# Antibody variants against a Streptomyces family I36 peptidase inhibitor

The target is a peptidase inhibitor of family I36 from Streptomyces: MNLQRKLASMALAGGLAVSGLAATATPASAVGGCDSDQLCLYRSTNFRTMALETTRTFDCWELIEYGLTYPWNGISSYVNNLPFKATLWERSGSLWLEAATIRSGGSSSNSTTHYGFTHSEYICTGGADPRDFFS

The starting antibody Fv, with VH and VL each numbered sequentially: VH: QVQLQQWGAGLLKPSETLSLTCAVYGGFSEGYWWSWIRQPPGKGLEWIGEISQSGNTNYNPSLKSRVTMSVDTSKNQFSLKVSSVTAADTAVYFCARSHEAYWYLDVWGKGTTVTVSS VL: QSVLTQPPSASGTPGQRVSISCSGSSSIIGYYSVWWYQQLPGTAPKLLIFRNNERPSGVPDRFSGSKSGTSASLAISGLRSEDEADYYCAADIRNSTTTVFGTGTKVTVL

Co-folded model of the target and the binder:
């Protein structure tokens, strides 16, 4: 729910009227509770148990810190509302391997059948290189 | 077993709009995106773009200003439009299915030859 | 736009090994997986190799792929007359949602 954002905007509206039609069209419910500017990763299928949500378009995360990789179930569902792709990375010894890529606008209610979603160690947005973030 | 069947007008005049449709025999399914690729006579493959079952699109930047894709889930079809065609748009156009995670194109239509007269 | 460069042609006699290179910048091949497609004359392309070296079901094991640095390679061992086709590599572009095909290689069986 974006009420805090609305309230912040309305609190500052003393200087500007943003009107009229904010007529408050009720926003459609976001898939899985993932806001329109976010990447959201879930530990369970069907968009349950959101474990990572981010608005950052060029960054990397280590998935084990979010319970989103082996030995758990990995990324079991996802929504990518970022305007950029998100790339999953695994390591094989000293090699960094691109294992899967989530398109901008991509979503899955069940990603548990794809090895890359269950075994990747890192996820990066916008073509960021995990080698620049983790050594 | 998924099969793709495609159709559309094969002969156009300059400035017309190219319009092609691809039917997904076996139906749409989660886990795939639906793509268009073209091949000018005697030349290589050029990726045009892709569309998801929910209507999200990604287009080749060199074509983006002239390309529109759409999906009709009730008919299991997706479509390509290319506006303002010229002779450079003469090609065989393929629809194809792309894997969500690995992006490979594993099922292809047979192709539709589009000729733009000079 | 990024370009994946392949030799325009390659040839061999039946039973020989033919290799096809695919070269690109580090922002393409150096980071991402490479795919290979076979296109027989007058037909649509067919997926041959994905994720650098994986074969889908139904592709003979005499087709193999590899990747090193900014170069990828498709090898055809035990060349057969039915392998006469055009071969394309493909990859996605870093920082983009675009797929790029290589320039293509025509394989001739002598």

Every structure and binding outcome here is predicted by computation rather than measured.

## 1. VL Y32→E

Q: VL Y32 rests against target K85, T87 and E98. What happens when it becomes glutamate?

A: The candidate scores about level with the start, which remains the running best. Glutamate forms a salt bridge with target K85 but also sits near target E98, so attraction and repulsion may cancel.

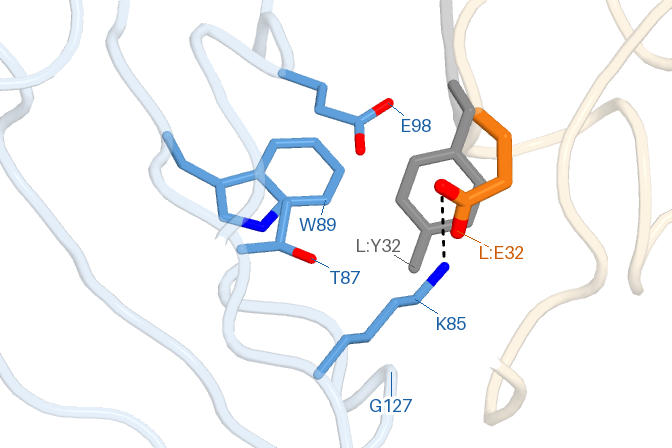
VL Y32→E near target K85, T87 and E98, with the old side chain gray, the new one orange and target residues blue. Dashes in these pictures mark polar contacts in a single prediction; only those that persist from model to model count as bonds in the text.

## 2. VH W103→Y

Q: VH W103 lies against target K85, T101 and R103 and hydrogen-bonds to the T101 backbone. How does tyrosine compare?

A: The score hardly moves, and the swap is not kept. Tyrosine still meets target T101 and R103 but gives up K85 and the hydrogen bond. New packing between VL T97 and target R103 may compensate.

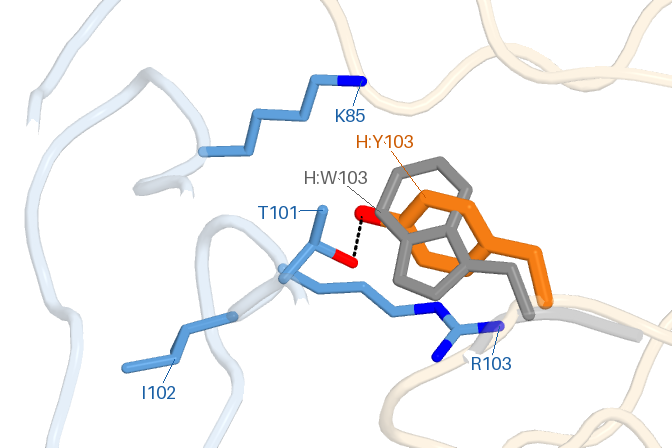
VH W103→Y beside target K85, T101 and R103.

## 3. VH E100→R

Q: VH E100 hydrogen-bonds to target Y78 and, through its backbone, to target R103. What does arginine do here?

A: It underperforms severely in silico, and no reliable binding arrangement emerges. A likely cause is that arginine removes a hydrogen-bond acceptor while bringing positive charge near target R103.

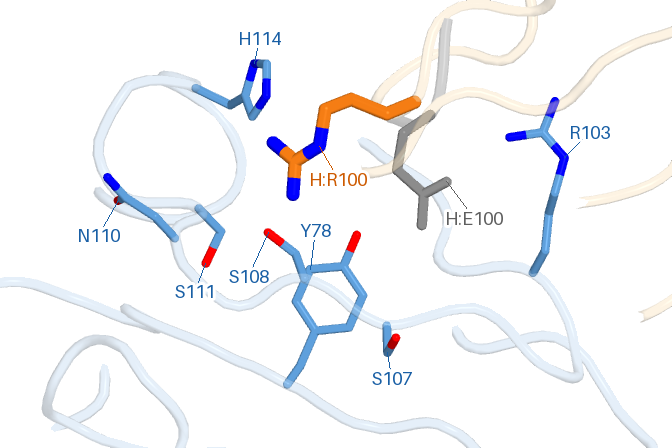
VH E100→R laid onto the earlier design's pose, near target Y78, R103 and S108.

## 4. VL Y32→Q

Q: How does glutamine fare in place of VL Y32, whose ring touches target K85, T87 and E98?

A: It roughly ties with the running best, which stays unchanged. Glutamine hydrogen-bonds to target K85, perhaps offsetting the loss of both the ring and the VL S96 backbone bond to that lysine.

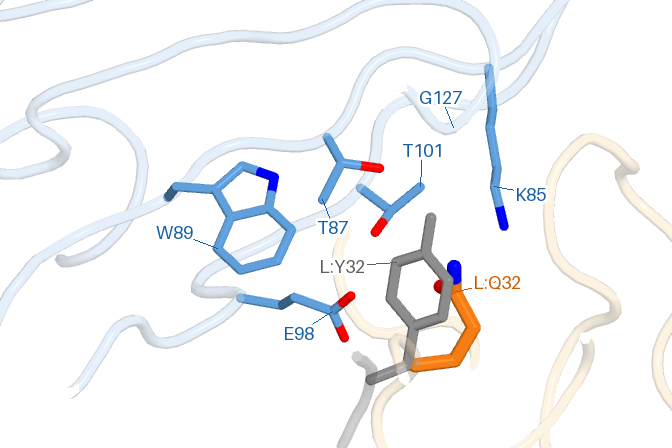
VL Y32→Q beside target K85, T87 and E98.

## 5. VH W33→V, VH A101→R and VL Y32→Q

Q: VH W33 contacts target R103 and G105. VH A101 touches target F117 and pairs backbones with target T101, while VL Y32 meets target K85, T87 and E98. What if they become valine, arginine and glutamine, respectively?

A: The candidate is far inferior by the score and cannot be placed on the target with confidence. The VL swap is neutral alone, so suspicion falls on the lost ring at VH 33 or the added bulk and charge at VH 101, though neither is tested separately.

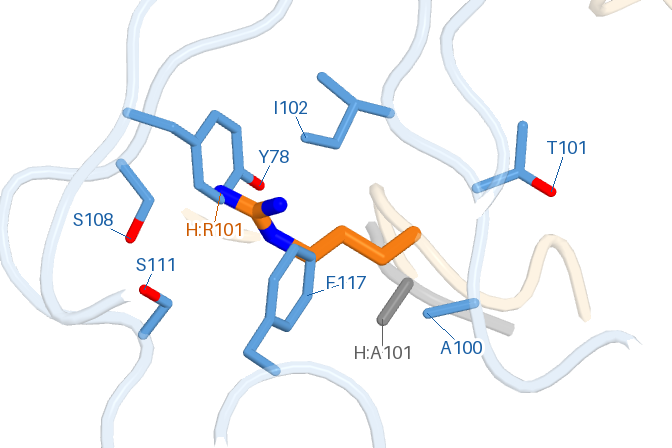
VH A101→R laid onto the earlier design's pose, near target Y78, T101 and F117.

## 6. VH E30→L

Q: VH E30 lies along target S108 and S109, hydrogen-bonding to the latter's side chain and backbone. What follows from a swap to leucine?

A: Performance in silico is essentially unchanged, and the start remains the running best. Leucine makes no lasting contact with the target, which suggests that the glutamate's bonds add little, perhaps because water can replace them.

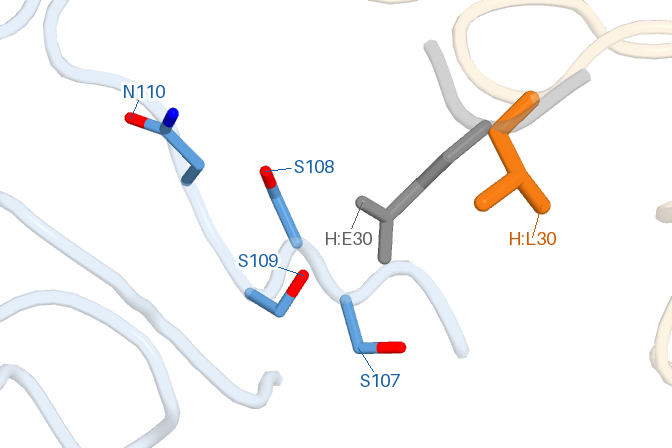
VH E30→L beside target S108 and S109.

## 7. VL Y32→S

Q: What if serine replaces VL Y32 against target K85, T87 and E98?

A: This candidate outperforms the start in silico and becomes the running best. Serine only grazes target K85 and E98. Its neighbour VL Y31, however, gains packing against target T87 and G127 and trades a hydrogen bond to target D129 for one to the A128 backbone. A small side chain may give VL Y31 room to settle that tyrosine, glutamate and glutamine do not.

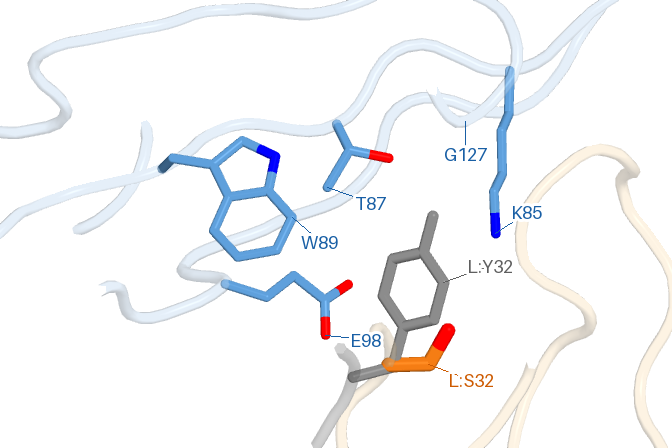
VL Y32→S near target K85, T87, E98 and G127.

## 8. VH E50→L

Q: VH E50 presses against target R103 and forms a salt bridge with it. With VL S32 carried forward, how does leucine do at VH 50?

A: By the score it is far inferior, and the prediction yields no dependable complex. Leucine cannot balance the charge of target R103, probably making that arginine costly to bury.

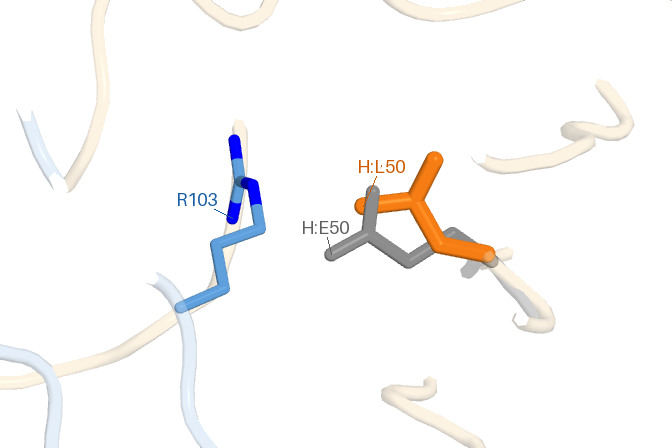
VH E50→L beside target R103.

## 9. VH W103→Y, VL I28→N and VL T97→D

Q: VH W103 covers target K85, T101 and R103 and bonds to the T101 backbone. VL I28 has no consistent target contact, and VL T97 touches target R103. What do tyrosine, asparagine and aspartate do together in these places?

A: The combination is superior by the score, and all three swaps enter the running best. VH Y103 packs against the same residues without the hydrogen bond, and VL N28 still has no consistent partner. VL D97 stays against target R103 and bonds to the backbone of target S104. Elsewhere, VH H99 reaches target H114 and VH E100 reaches target S108 and F117, although some other contacts lapse.

Extra negative charge beside target R103 is a plausible explanation, since the tyrosine swap alone is neutral in the starting design. Still, no single swap can be credited.

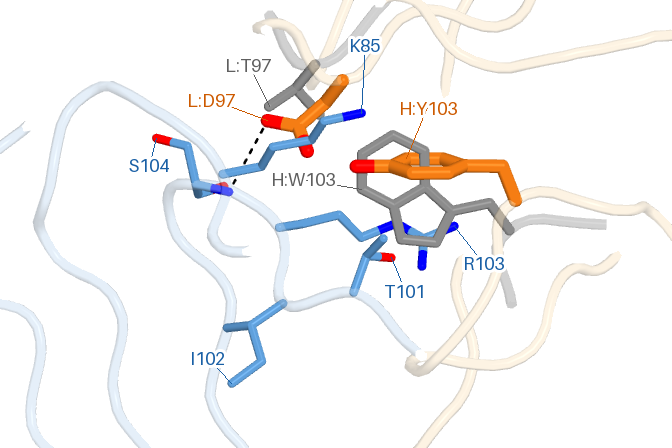
VH W103→Y and VL T97→D near target K85, T101, R103 and S104.

## 10. VH H99→S, VL S33→Q and VL D92→R

Q: VH H99 touches target H114, and its backbone bonds to target R103. The VL S33 backbone bonds to target E98, near which VL D92 forms a salt bridge with target K85. What comes of swapping in serine, glutamine and arginine, respectively?

A: The candidate underperforms the running best by a wide margin in silico. Those backbone bonds survive, but the salt bridge and the contact with target H114 disappear, and VL R92 sits near the like-charged target R103. The charge reversal is a likely contributor, though the other swaps may share the blame.

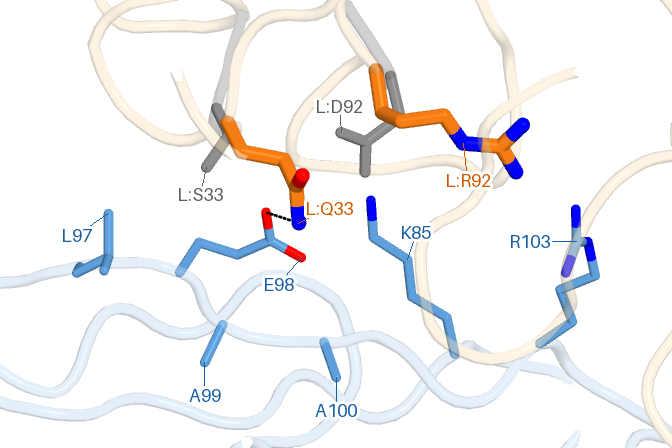
VL S33→Q and VL D92→R near target K85, E98 and R103.

## 11. VH S98→Y

Q: VH S98 hydrogen-bonds to target R103. How does tyrosine fare there?

A: It is inferior by the score. The ring lies against target T101 and R103, but that arginine loses its bonds to VH 98 and to the backbones of VH H99 and E100. The added bulk probably shifts the loop, and new contacts elsewhere do not appear to repay the cost.

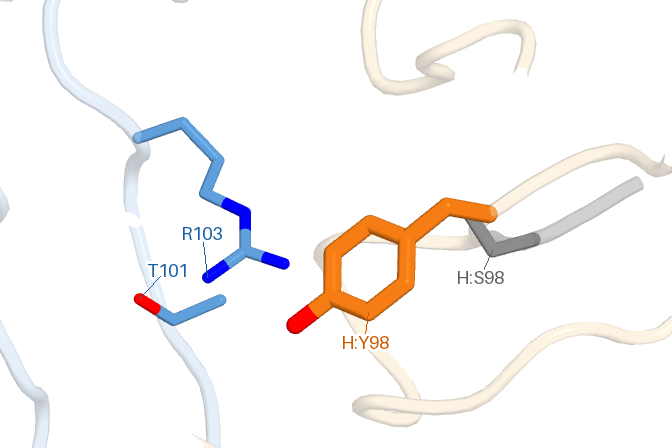
VH S98→Y beside target T101 and R103.

## 12. VH Y102→L

Q: In the running best, VH Y102 bonds through its backbone to target R103. What is the effect of leucine?

A: The swap underperforms in silico. Leucine merely brushes target A99 and A100, the backbone bond is gone, and VH E100 lets go of target S108 and F117. The aromatic ring may help hold the CDR-H3 loop in shape.

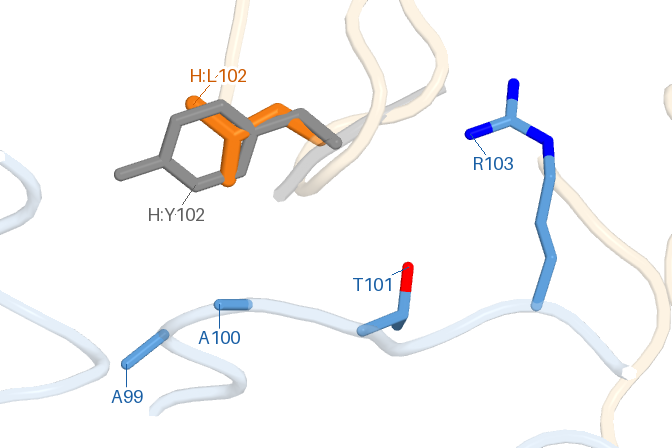
VH Y102→L near target A99, A100 and R103.

## 13. VL D92→W

Q: VL D92 pairs with target K85 while lying near the like-charged target E98. What does tryptophan bring?

A: The result is far inferior by the score. Tryptophan spreads across target K85, T87, E98 and T101, but the salt bridge is lost, as is the VH Y102 backbone bond to target R103. Broad packing seems a poor substitute for a compact acid here.

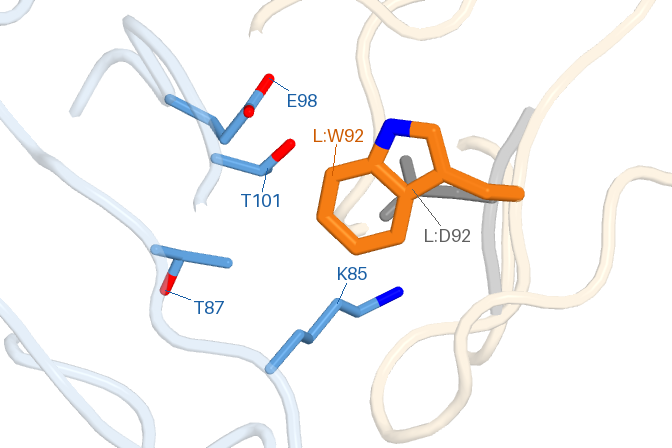
VL D92→W among target K85, T87, E98 and T101.

## 14. VH H99→R, VH Y103→P and VL D97→N

Q: VH H99 contacts target R103 and H114, and VH Y103 lies against target K85, T101 and R103. VL D97 touches target R103 and bonds to the S104 backbone. How do arginine, proline and asparagine compare in these places?

A: Together they underperform the running best in silico. VH R99 keeps the backbone bond to target R103 but loses H114, and VH P103 scarcely reaches target T101 and R103. VL N97 bonds instead to the backbones of target P83 and K85. Lost aromatic packing and a more positive charge around target R103 could both matter, but their effects cannot be separated.

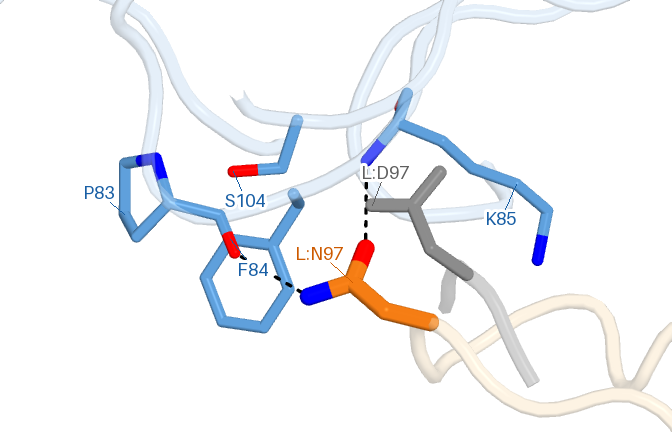
VL D97→N, with the old binder laid onto the new pose, near target P83, K85 and S104.

## 15. VL R94→E

Q: VL R94 rests on target G127 and hydrogen-bonds to its backbone. What happens with glutamate?

A: By the score, this candidate is inferior. Glutamate holds target G127 only backbone to backbone, while VL S32 gains a bond to target E98. Arginine may suit this loop because its side chain can donate a hydrogen bond to a backbone carbonyl, which glutamate cannot.

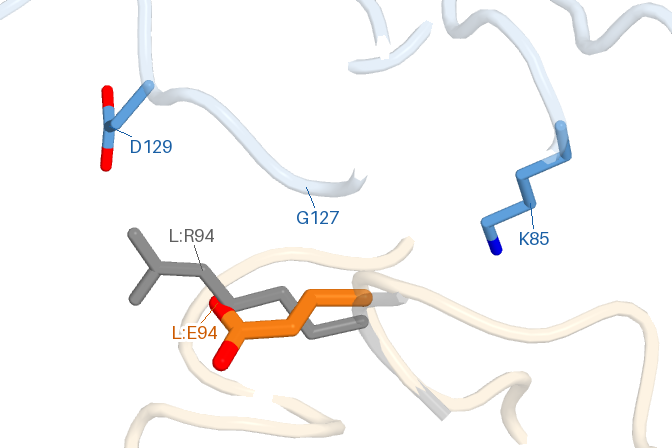
VL R94→E near target K85, G127 and D129.

## The overall best design

Candidate 9 ranks highest and far outperforms the start in silico, with a confidently predicted interface. It carries VH W103→Y, VL I28→N, VL Y32→S and VL T97→D.

Its sequence: VH: QVQLQQWGAGLLKPSETLSLTCAVYGGFSEGYWWSWIRQPPGKGLEWIGEISQSGNTNYNPSLKSRVTMSVDTSKNQFSLKVSSVTAADTAVYFCARSHEAYYYLDVWGKGTTVTVSS VL: QSVLTQPPSASGTPGQRVSISCSGSSSNIGYSSVWWYQQLPGTAPKLLIFRNNERPSGVPDRFSGSKSGTSASLAISGLRSEDEADYYCAADIRNSDTTVFGTGTKVTVL

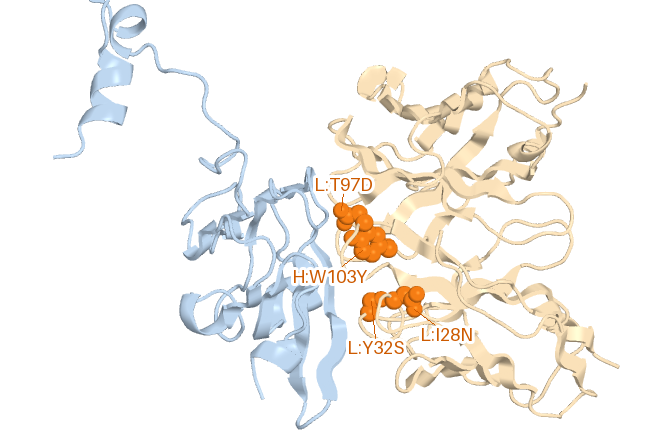
The whole final complex, with the target pale blue, the binder pale orange and the side chains that differ from the start as orange spheres.

## What this target wants from a binder

The predictions favor acidic partners for target R103 and K85: glutamate at VH 50 and aspartate at VL 92, respectively. Aspartate at VL 97 may help too, though it is only tested in combination. They also favor glutamate at VH 100, facing target Y78, and a small polar residue at VH 98, which appears to let the CDR-H3 backbone bond to target R103.

Tyrosine is preferred over leucine at VH 102, and either tyrosine or tryptophan serves at VH 103. Tryptophan at VH 33 also lines target R103, although its contribution is not isolated. Toward the target's G127 loop, the predictions favor arginine at VL 94 and a small residue at VL 32 beside the ring of VL Y31. VH 30 tolerates losing its contacts.

The changes to avoid, by these predictions, are replacing the acids at VH 50, VH 100 or VL 92 with hydrophobic or positive side chains, crowding VH 98, and reversing the charge at VL 94.